Side-chain replacements in a minibinder against an endospore appendage protein

The target is an endospore appendages core domain-containing protein from Bacillaceae.

Target sequence: MCNSGCNACCPPPQIFQEKICGNYVGTGAAVPYWTAPPGGYFSGTFEIFNSSASTGTTTATTISNPPGTLSAAPGNSDSQSVNNPTNFSITANPGDTGTFCIILYKRIAA

Starting binder sequence: DDEEYEVERFEANGIEYRIVFLKNSGYYLVRRRYENGASAVITPAATSSLEEARRLARRFIAEQ

Structure prediction before any mutation:
Amino acid sequence: MCNSGCNACCPPPQIFQEKICGNYVGTGAAVPYWTAPPGGYFSGTFEIFNSSASTGTTTATTISNPPGTLSAAPGNSDSQSVNNPTNFSITANPGDTGTFCIILYKRIAA
Amino acid sequence: DDEEYEVERFEANGIEYRIVFLKNSGYYLVRRRYENGASAVITPAATSSLEEARRLARRFIAEQ
């Protein structure tokens, strides 16, 4: 029985990975680059890379458990893994550029 | 934090896209909607031109 050790009665959960990468351009304000409804994803890894030609540090935040904070000086990267993310926002000086990558995990019932 | 409002909404191959304008910054962004309601910016074109935002969206869609 599934409750007491019968593993054949309980199909394993399916975990799907999604990867989203793109470019950002700073506006001087925080801009959401990704959002999701609560419970859409149970985990995620968020990464920024700041172009070496940028004028200042790029920061990013996630609404998640724990809240994520990333910071990358020009020419550098930063990344953080978090639980239950629902928002990823990037702040950079106007005209500064770089890339971001997001790796997300969600459960699908089997 | 910048005020955002939707300028255009369209579909390509069953996928919804939105072009939004960031009122305080004066830039356009293109966002893709995912089936579960998630949303992501698809091109970096913080551009002051709606026509350029349209071109970048078309290029992204063509590359899919």

Every structure and binding outcome here comes from computation, and none from measurement.

The first variant puts arginine in place of Ala46, a binder loop residue resting against the target's Val25. Relative to the starting design, this makes a far poorer predicted binder. No reliable binding arrangement emerges, perhaps because a charged side chain suits the nonpolar valine poorly. The starting design remains the incumbent, the design on which the next variant is built.

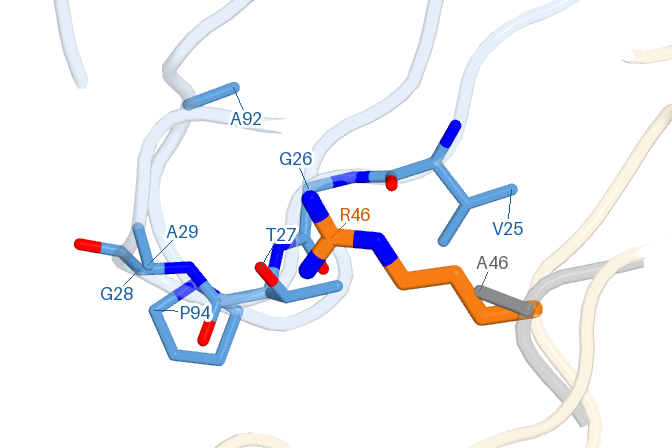
Arginine in place of Ala46, overlaid on the earlier pose near the target's Val25 and Thr27, with the old side chain gray, the new one orange and target residues blue. In every panel, a dashed line is a polar contact in that particular model; the discussion ignores those that don't recur across predictions.

Next comes proline in place of Ala45, a loop residue with no lasting target contact. Predicted binding improves. Pro45 meets the target's Val25, as does the binder's Tyr27. The proline ring probably offers a nonpolar surface while stiffening the loop. This variant becomes the incumbent.

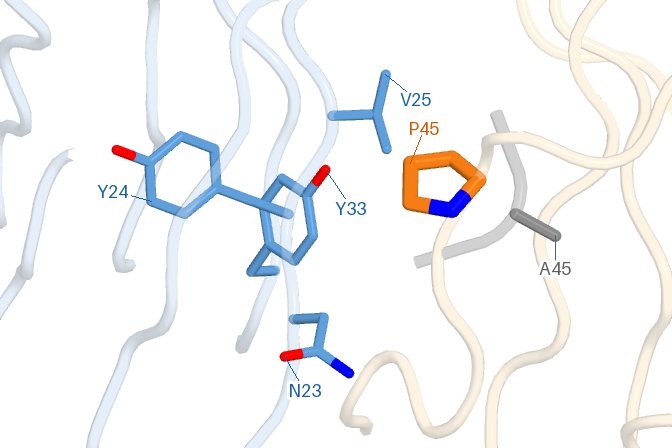
Proline in place of Ala45, near the target's Asn23, Tyr24, Val25 and Tyr33.

Aspartate in place of loop residue Ser49 is paired with glutamine in place of helix residue Glu63. Neither original residue holds on to the target. The computed verdict is essentially unchanged binding. The new residues make no steady contact either, which may be why the changes in charge matter little. Neither is kept.

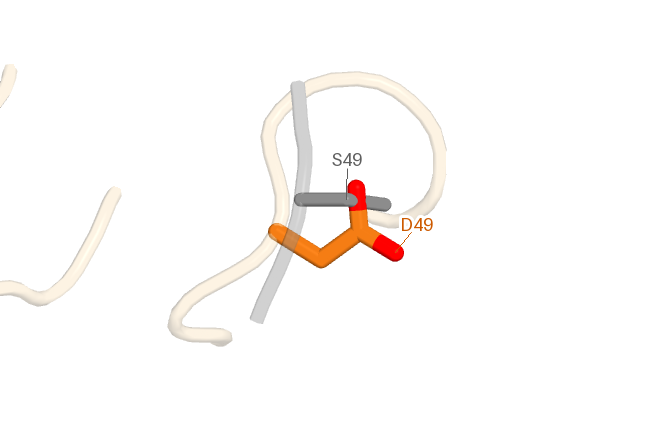
Aspartate in place of Ser49, with no target residue near enough to show.

Arginine in place of Ala46 is now tried alongside Pro45, where the alanine only grazes the target's Val25. In this variant, the modelled association is far weaker than in the incumbent. The binder sits differently, and Arg46 finds no steady partner. Charge beside a nonpolar patch is again a plausible cause, and Ala46 stays.

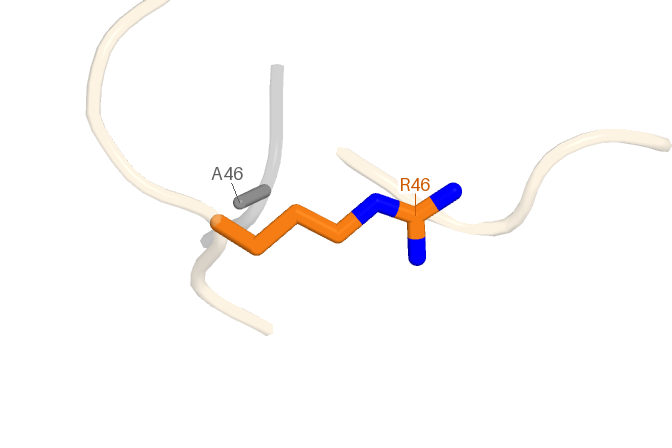
Arginine in place of Ala46, with the old binder overlaid on the new pose and no target residue close enough to draw.

Threonine goes in place of Arg31, which reaches from the binder's third strand to hydrogen-bond with the backbone of the target's Pro32. Per the model, binding moves downward. Thr31 makes no steady contact, presumably being too short to span the gap. The binder's Leu29 gains contact with the target's Val31, while the binder's Tyr27 leaves the target's Val25. Arg31 is retained.

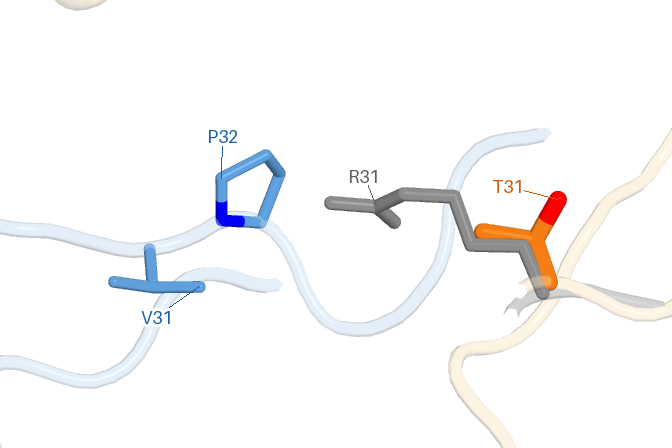
Threonine in place of Arg31, near the target's Val31 and Pro32.

The next variant has valine in place of Thr43, a fourth-strand residue that brushes the target's Asn23, and glutamine in place of the noncontacting Glu63. Relative to the incumbent, the pair makes a far better predicted binder. Neither new residue steadily touches the target. Elsewhere on the binder, Ser39 gains a hydrogen bond to the target's Thr35, and Pro44 settles against the target's Tyr24 and Val25, while Tyr27 and Pro45 leave that valine. Valine favors strands, so Val43 may help seat this one. The earlier neutral variant containing Gln63 also points toward Val43, though neither replacement is tested alone. Both enter the new incumbent.

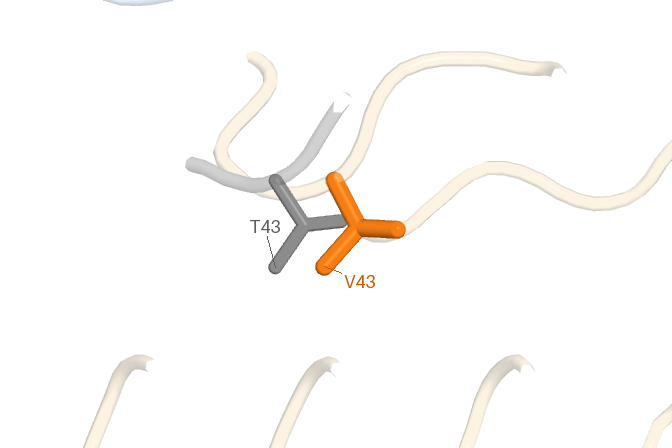
Valine in place of Thr43, with no target residue within drawing range.

Threonine in place of Ala40 comes with leucine in place of Pro44. The fourth-strand alanine lies against the target's Ile20, and the loop proline against the target's Asn23, Tyr24 and Val25. Predicted binding suffers greatly, and the model cannot place the binder with confidence. A larger side chain beside isoleucine, a looser loop, or both could be responsible. The incumbent stands.

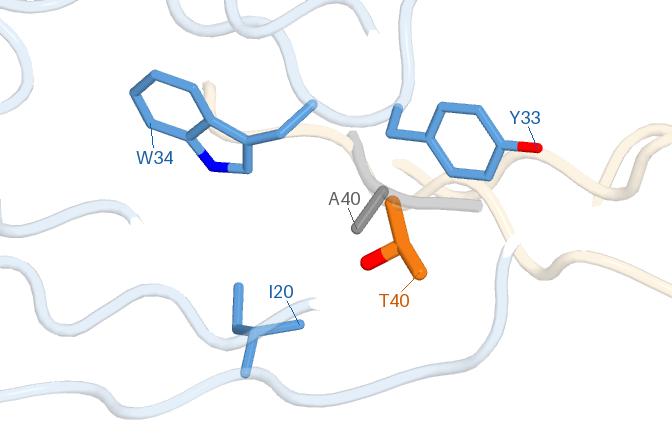
Threonine in place of Ala40, overlaid on the earlier pose near the target's Ile20, Tyr33 and Trp34.

Another pair puts aspartate in place of loop residue Ser25, which touches the target's Thr27, and leucine in place of third-strand Tyr34, which leans on the target's Ile20. The computed verdict is sharply reduced binding. With no dependable structure, the added charge and the lost aromatic ring both remain possible causes. Both replacements are dropped.

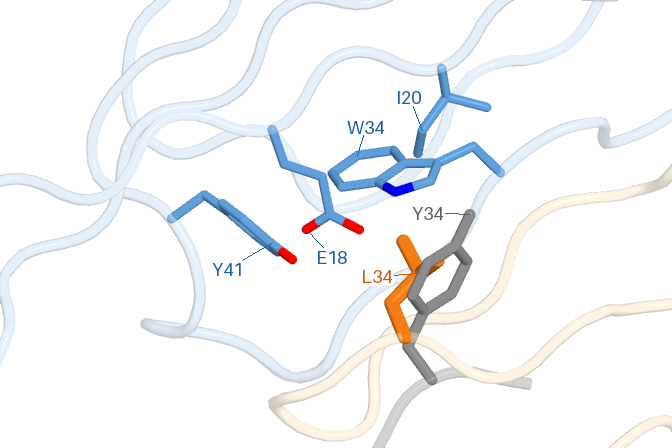
Leucine in place of Tyr34, near the target's Glu18, Ile20, Trp34 and Tyr41.

Leucine goes in place of Ala46, against the target's Val25. In this variant, the predicted association is about as strong as in the incumbent. Leu46 keeps the same contact, suggesting that extra nonpolar bulk fits but adds little, and that size alone does not explain the arginine results. Ala46 stays.

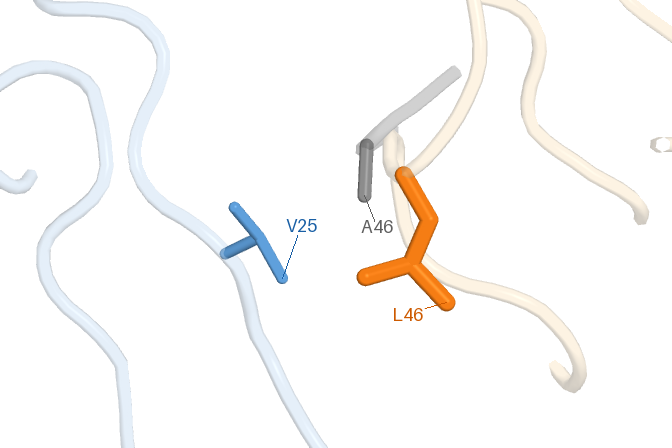
Leucine in place of Ala46, beside the target's Val25.

Serine in place of Pro44 alters the loop residue covering the target's Asn23, Tyr24 and Val25. Per the model, binding moves steeply downward. Ser44 holds no steady contact, the binder shifts, and its Ser39 loses a hydrogen bond to the target's Thr35. Proline likely supplies both packing surface and a fixed loop shape that serine lacks. It is retained.

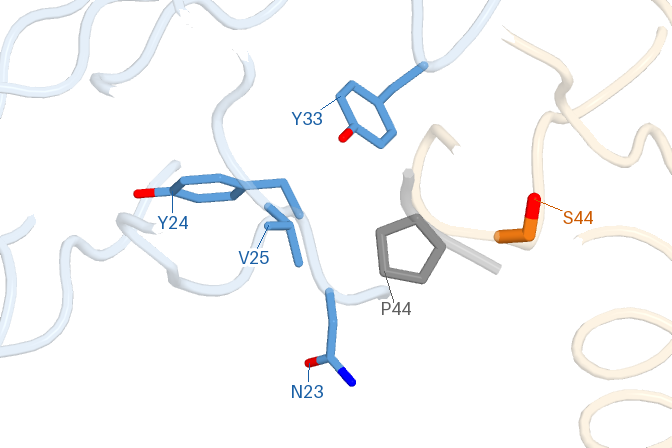
Serine in place of Pro44, near the target's Asn23, Tyr24, Val25 and Tyr33.

Next is valine in place of Asn36, a loop residue that lies against the target's Tyr41 and hydrogen-bonds to it. Relative to the incumbent, this makes a far poorer predicted binder. Val36 has no lasting contact, and the binder's Ser39 again loses a hydrogen bond to the target's Thr35. Valine's side chain cannot hydrogen-bond, so this loop probably loses an anchor. The incumbent holds.

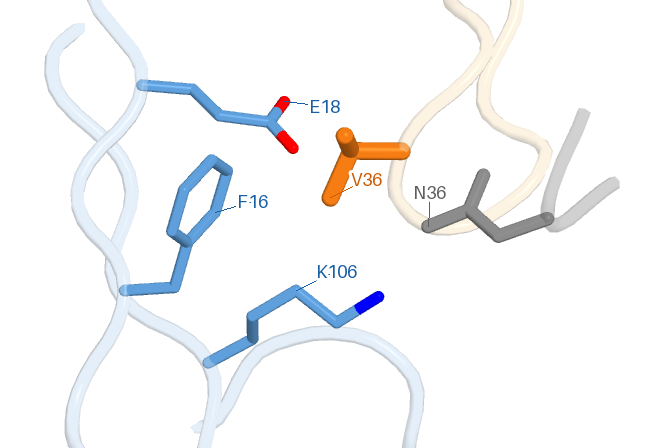
Valine in place of Asn36, with the old binder overlaid on the new pose near the target's Phe16, Glu18 and Lys106.

Isoleucine in place of Ala40 accompanies methionine in place of Val41. The alanine touches the target's Ile20, while the valine rests on the target's Tyr33 and pairs with it backbone to backbone. Modelled binding suffers badly. Those contacts survive, and Ile40 also reaches the target's Phe100. The binder's Glu35 gains a salt bridge with the target's Lys106 but nears the target's like-charged Glu18. Also on the binder, Asn36 trades its hydrogen bond to the target's Tyr41 for one to the neighboring Gly40 backbone, Ser39 loses a bond to the target's Thr35, and Pro45 leaves the target's Thr27. The added bulk may unseat the surrounding contacts. Neither replacement is kept.

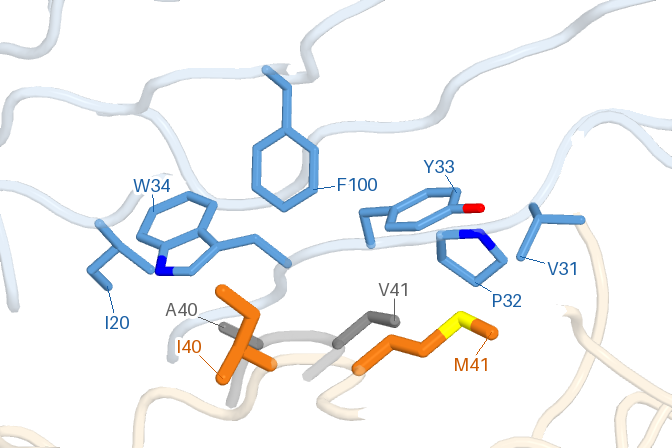
Isoleucine in place of Ala40 and methionine in place of Val41, near the target's Ile20, Tyr33 and Phe100.

Proline goes in place of Glu3, a loop residue near the start of the binder with no persistent target contact. The predicted verdict is roughly unchanged binding. Pro3 does not engage the target either, so the lost charge and added stiffness probably have little bearing on the interface. Glu3 stays.

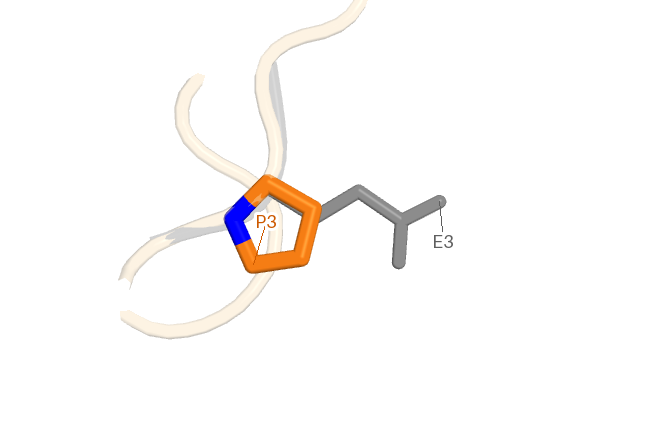
Proline in place of Glu3, with no target residue close enough to appear.

Valine in place of Ser39 is combined with tyrosine in place of Pro45. The fourth-strand serine hydrogen-bonds to the target's Thr35, both backbone to backbone and through a side-chain link, and the proline touches the target's Thr27. In this variant, the computed association is much weaker than in the incumbent. Val39 keeps only the backbone bond, Tyr45 merely skims the target's Asn23 and Val25, and the binder's Pro44 comes away from the target's Tyr24 and Val25. Either the missing hydroxyl or a disturbed loop could explain this, and the variant is set aside.

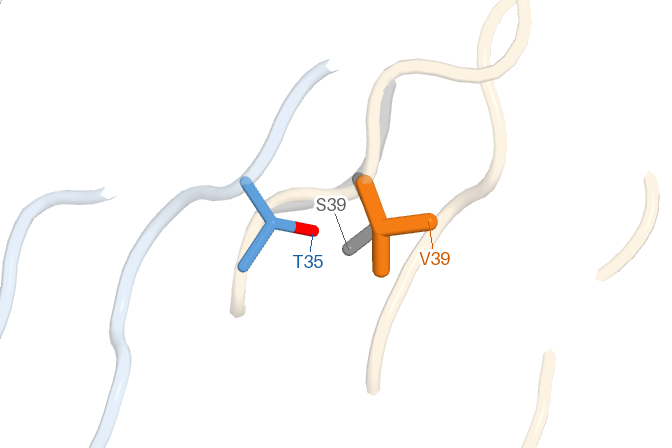
Valine in place of Ser39, beside the target's Thr35.

Aspartate in place of Glu4 comes with alanine in place of Ser39. The first-strand glutamate grazes the target's Pro32, and the serine bonds to the target's Thr35. Per the model, binding moves downward. Asp4 has no lasting contact, Ala39 retains just the backbone pairing, and the binder's Ala46 leaves the target's Val25. Both variants that remove the serine hydroxyl lose ground, which suggests it matters, though neither isolates it. The incumbent stands.

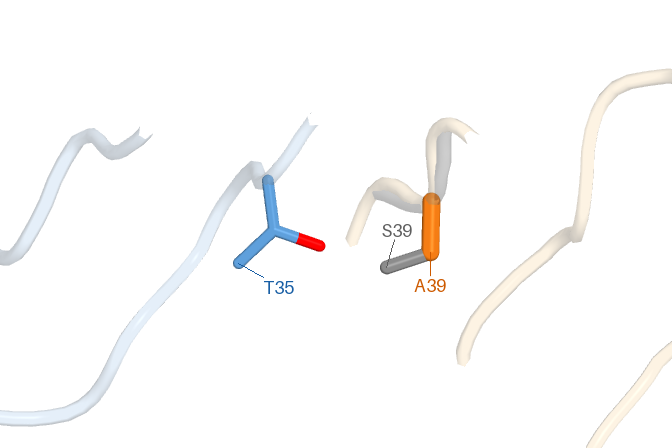
Alanine in place of Ser39, beside the target's Thr35.

Next is proline in place of Ala46, the loop residue against the target's Val25. Relative to the incumbent, this makes a far poorer predicted binder. Pro46 still meets that valine, so the contacts do not explain the loss. A third consecutive proline may constrain the loop too much. Ala46 is retained.

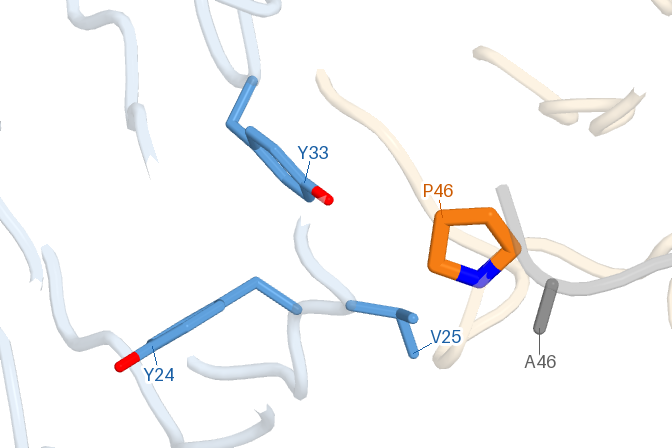
Proline in place of Ala46, near the target's Tyr24, Val25 and Tyr33.

Lysine goes in place of Leu22, a second-strand residue in light contact with the target's Thr27 and Val31. Predicted binding suffers greatly. Lys22 finds no steady partner, the binder's Tyr27 meets the target's Thr27, and the binder's Ala46 leaves the target's Val25. A charge may be unwelcome at this partly nonpolar edge, or the leucine may support the binder's own fold. Leu22 stays.

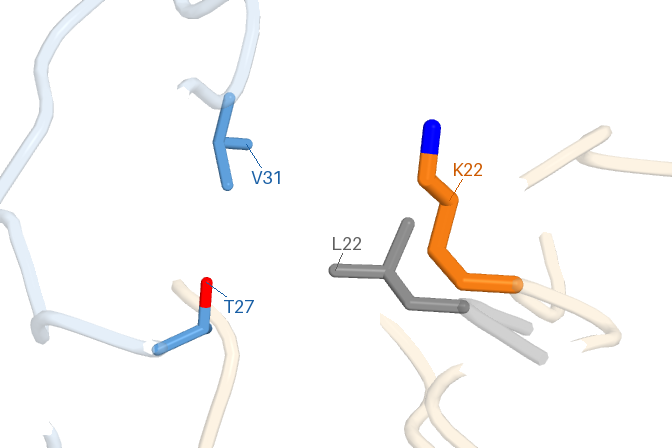
Lysine in place of Leu22, near the target's Thr27 and Val31.

The best design overall carries valine in place of Thr43, proline in place of Ala45 and glutamine in place of Glu63. It is predicted to bind far better than the starting design, and its interface is modelled with confidence.

Final binder sequence: DDEEYEVERFEANGIEYRIVFLKNSGYYLVRRRYENGASAVIVPPATSSLEEARRLARRFIAQQ

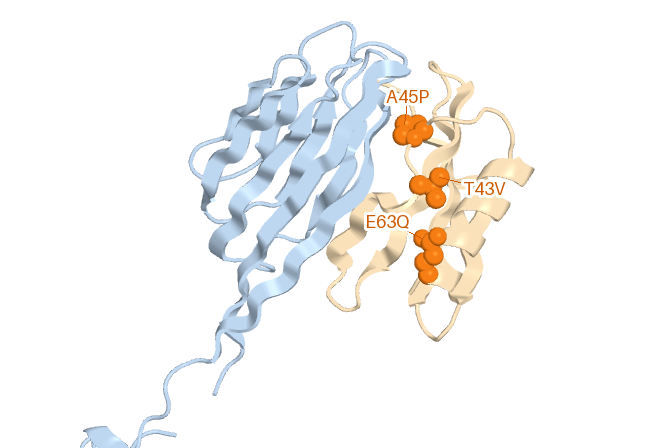
The whole final complex, with the target pale blue, the binder pale orange and the side chains that differ from the start as orange spheres.

Against this target, the predictions favor a binder strand that pairs backbone to backbone with a target strand, through the binder's Ser39 and Val41 and the target's Thr35 and Tyr33. Around that pairing, they favor side chains able to hydrogen-bond: a long Arg31 reaching the target's Pro32 backbone, Asn36 against the target's Tyr41, and probably the Ser39 hydroxyl at the target's Thr35.

For packing, they favor a rigid Pro44 over the target's Asn23, Tyr24 and Val25, Pro45 beside the target's Thr27, and alanine or leucine at position 46 against the target's Val25. Nonpolar Leu22 is preferred to lysine despite its light contact. Evidence from paired replacements, and so less certain, supports a strand-forming Val43, a small Ala40 and an aromatic Tyr34 at the target's Ile20, and an uncharged Ser25 at the target's Thr27.

The predictions argue against positive charge at binder positions 22 and 46, proline at 46, added bulk at 40 and 41 together, and giving up Arg31, Asn36 or Pro44. The replacements tried at positions 3 and 49, away from the interface, appear to make little difference.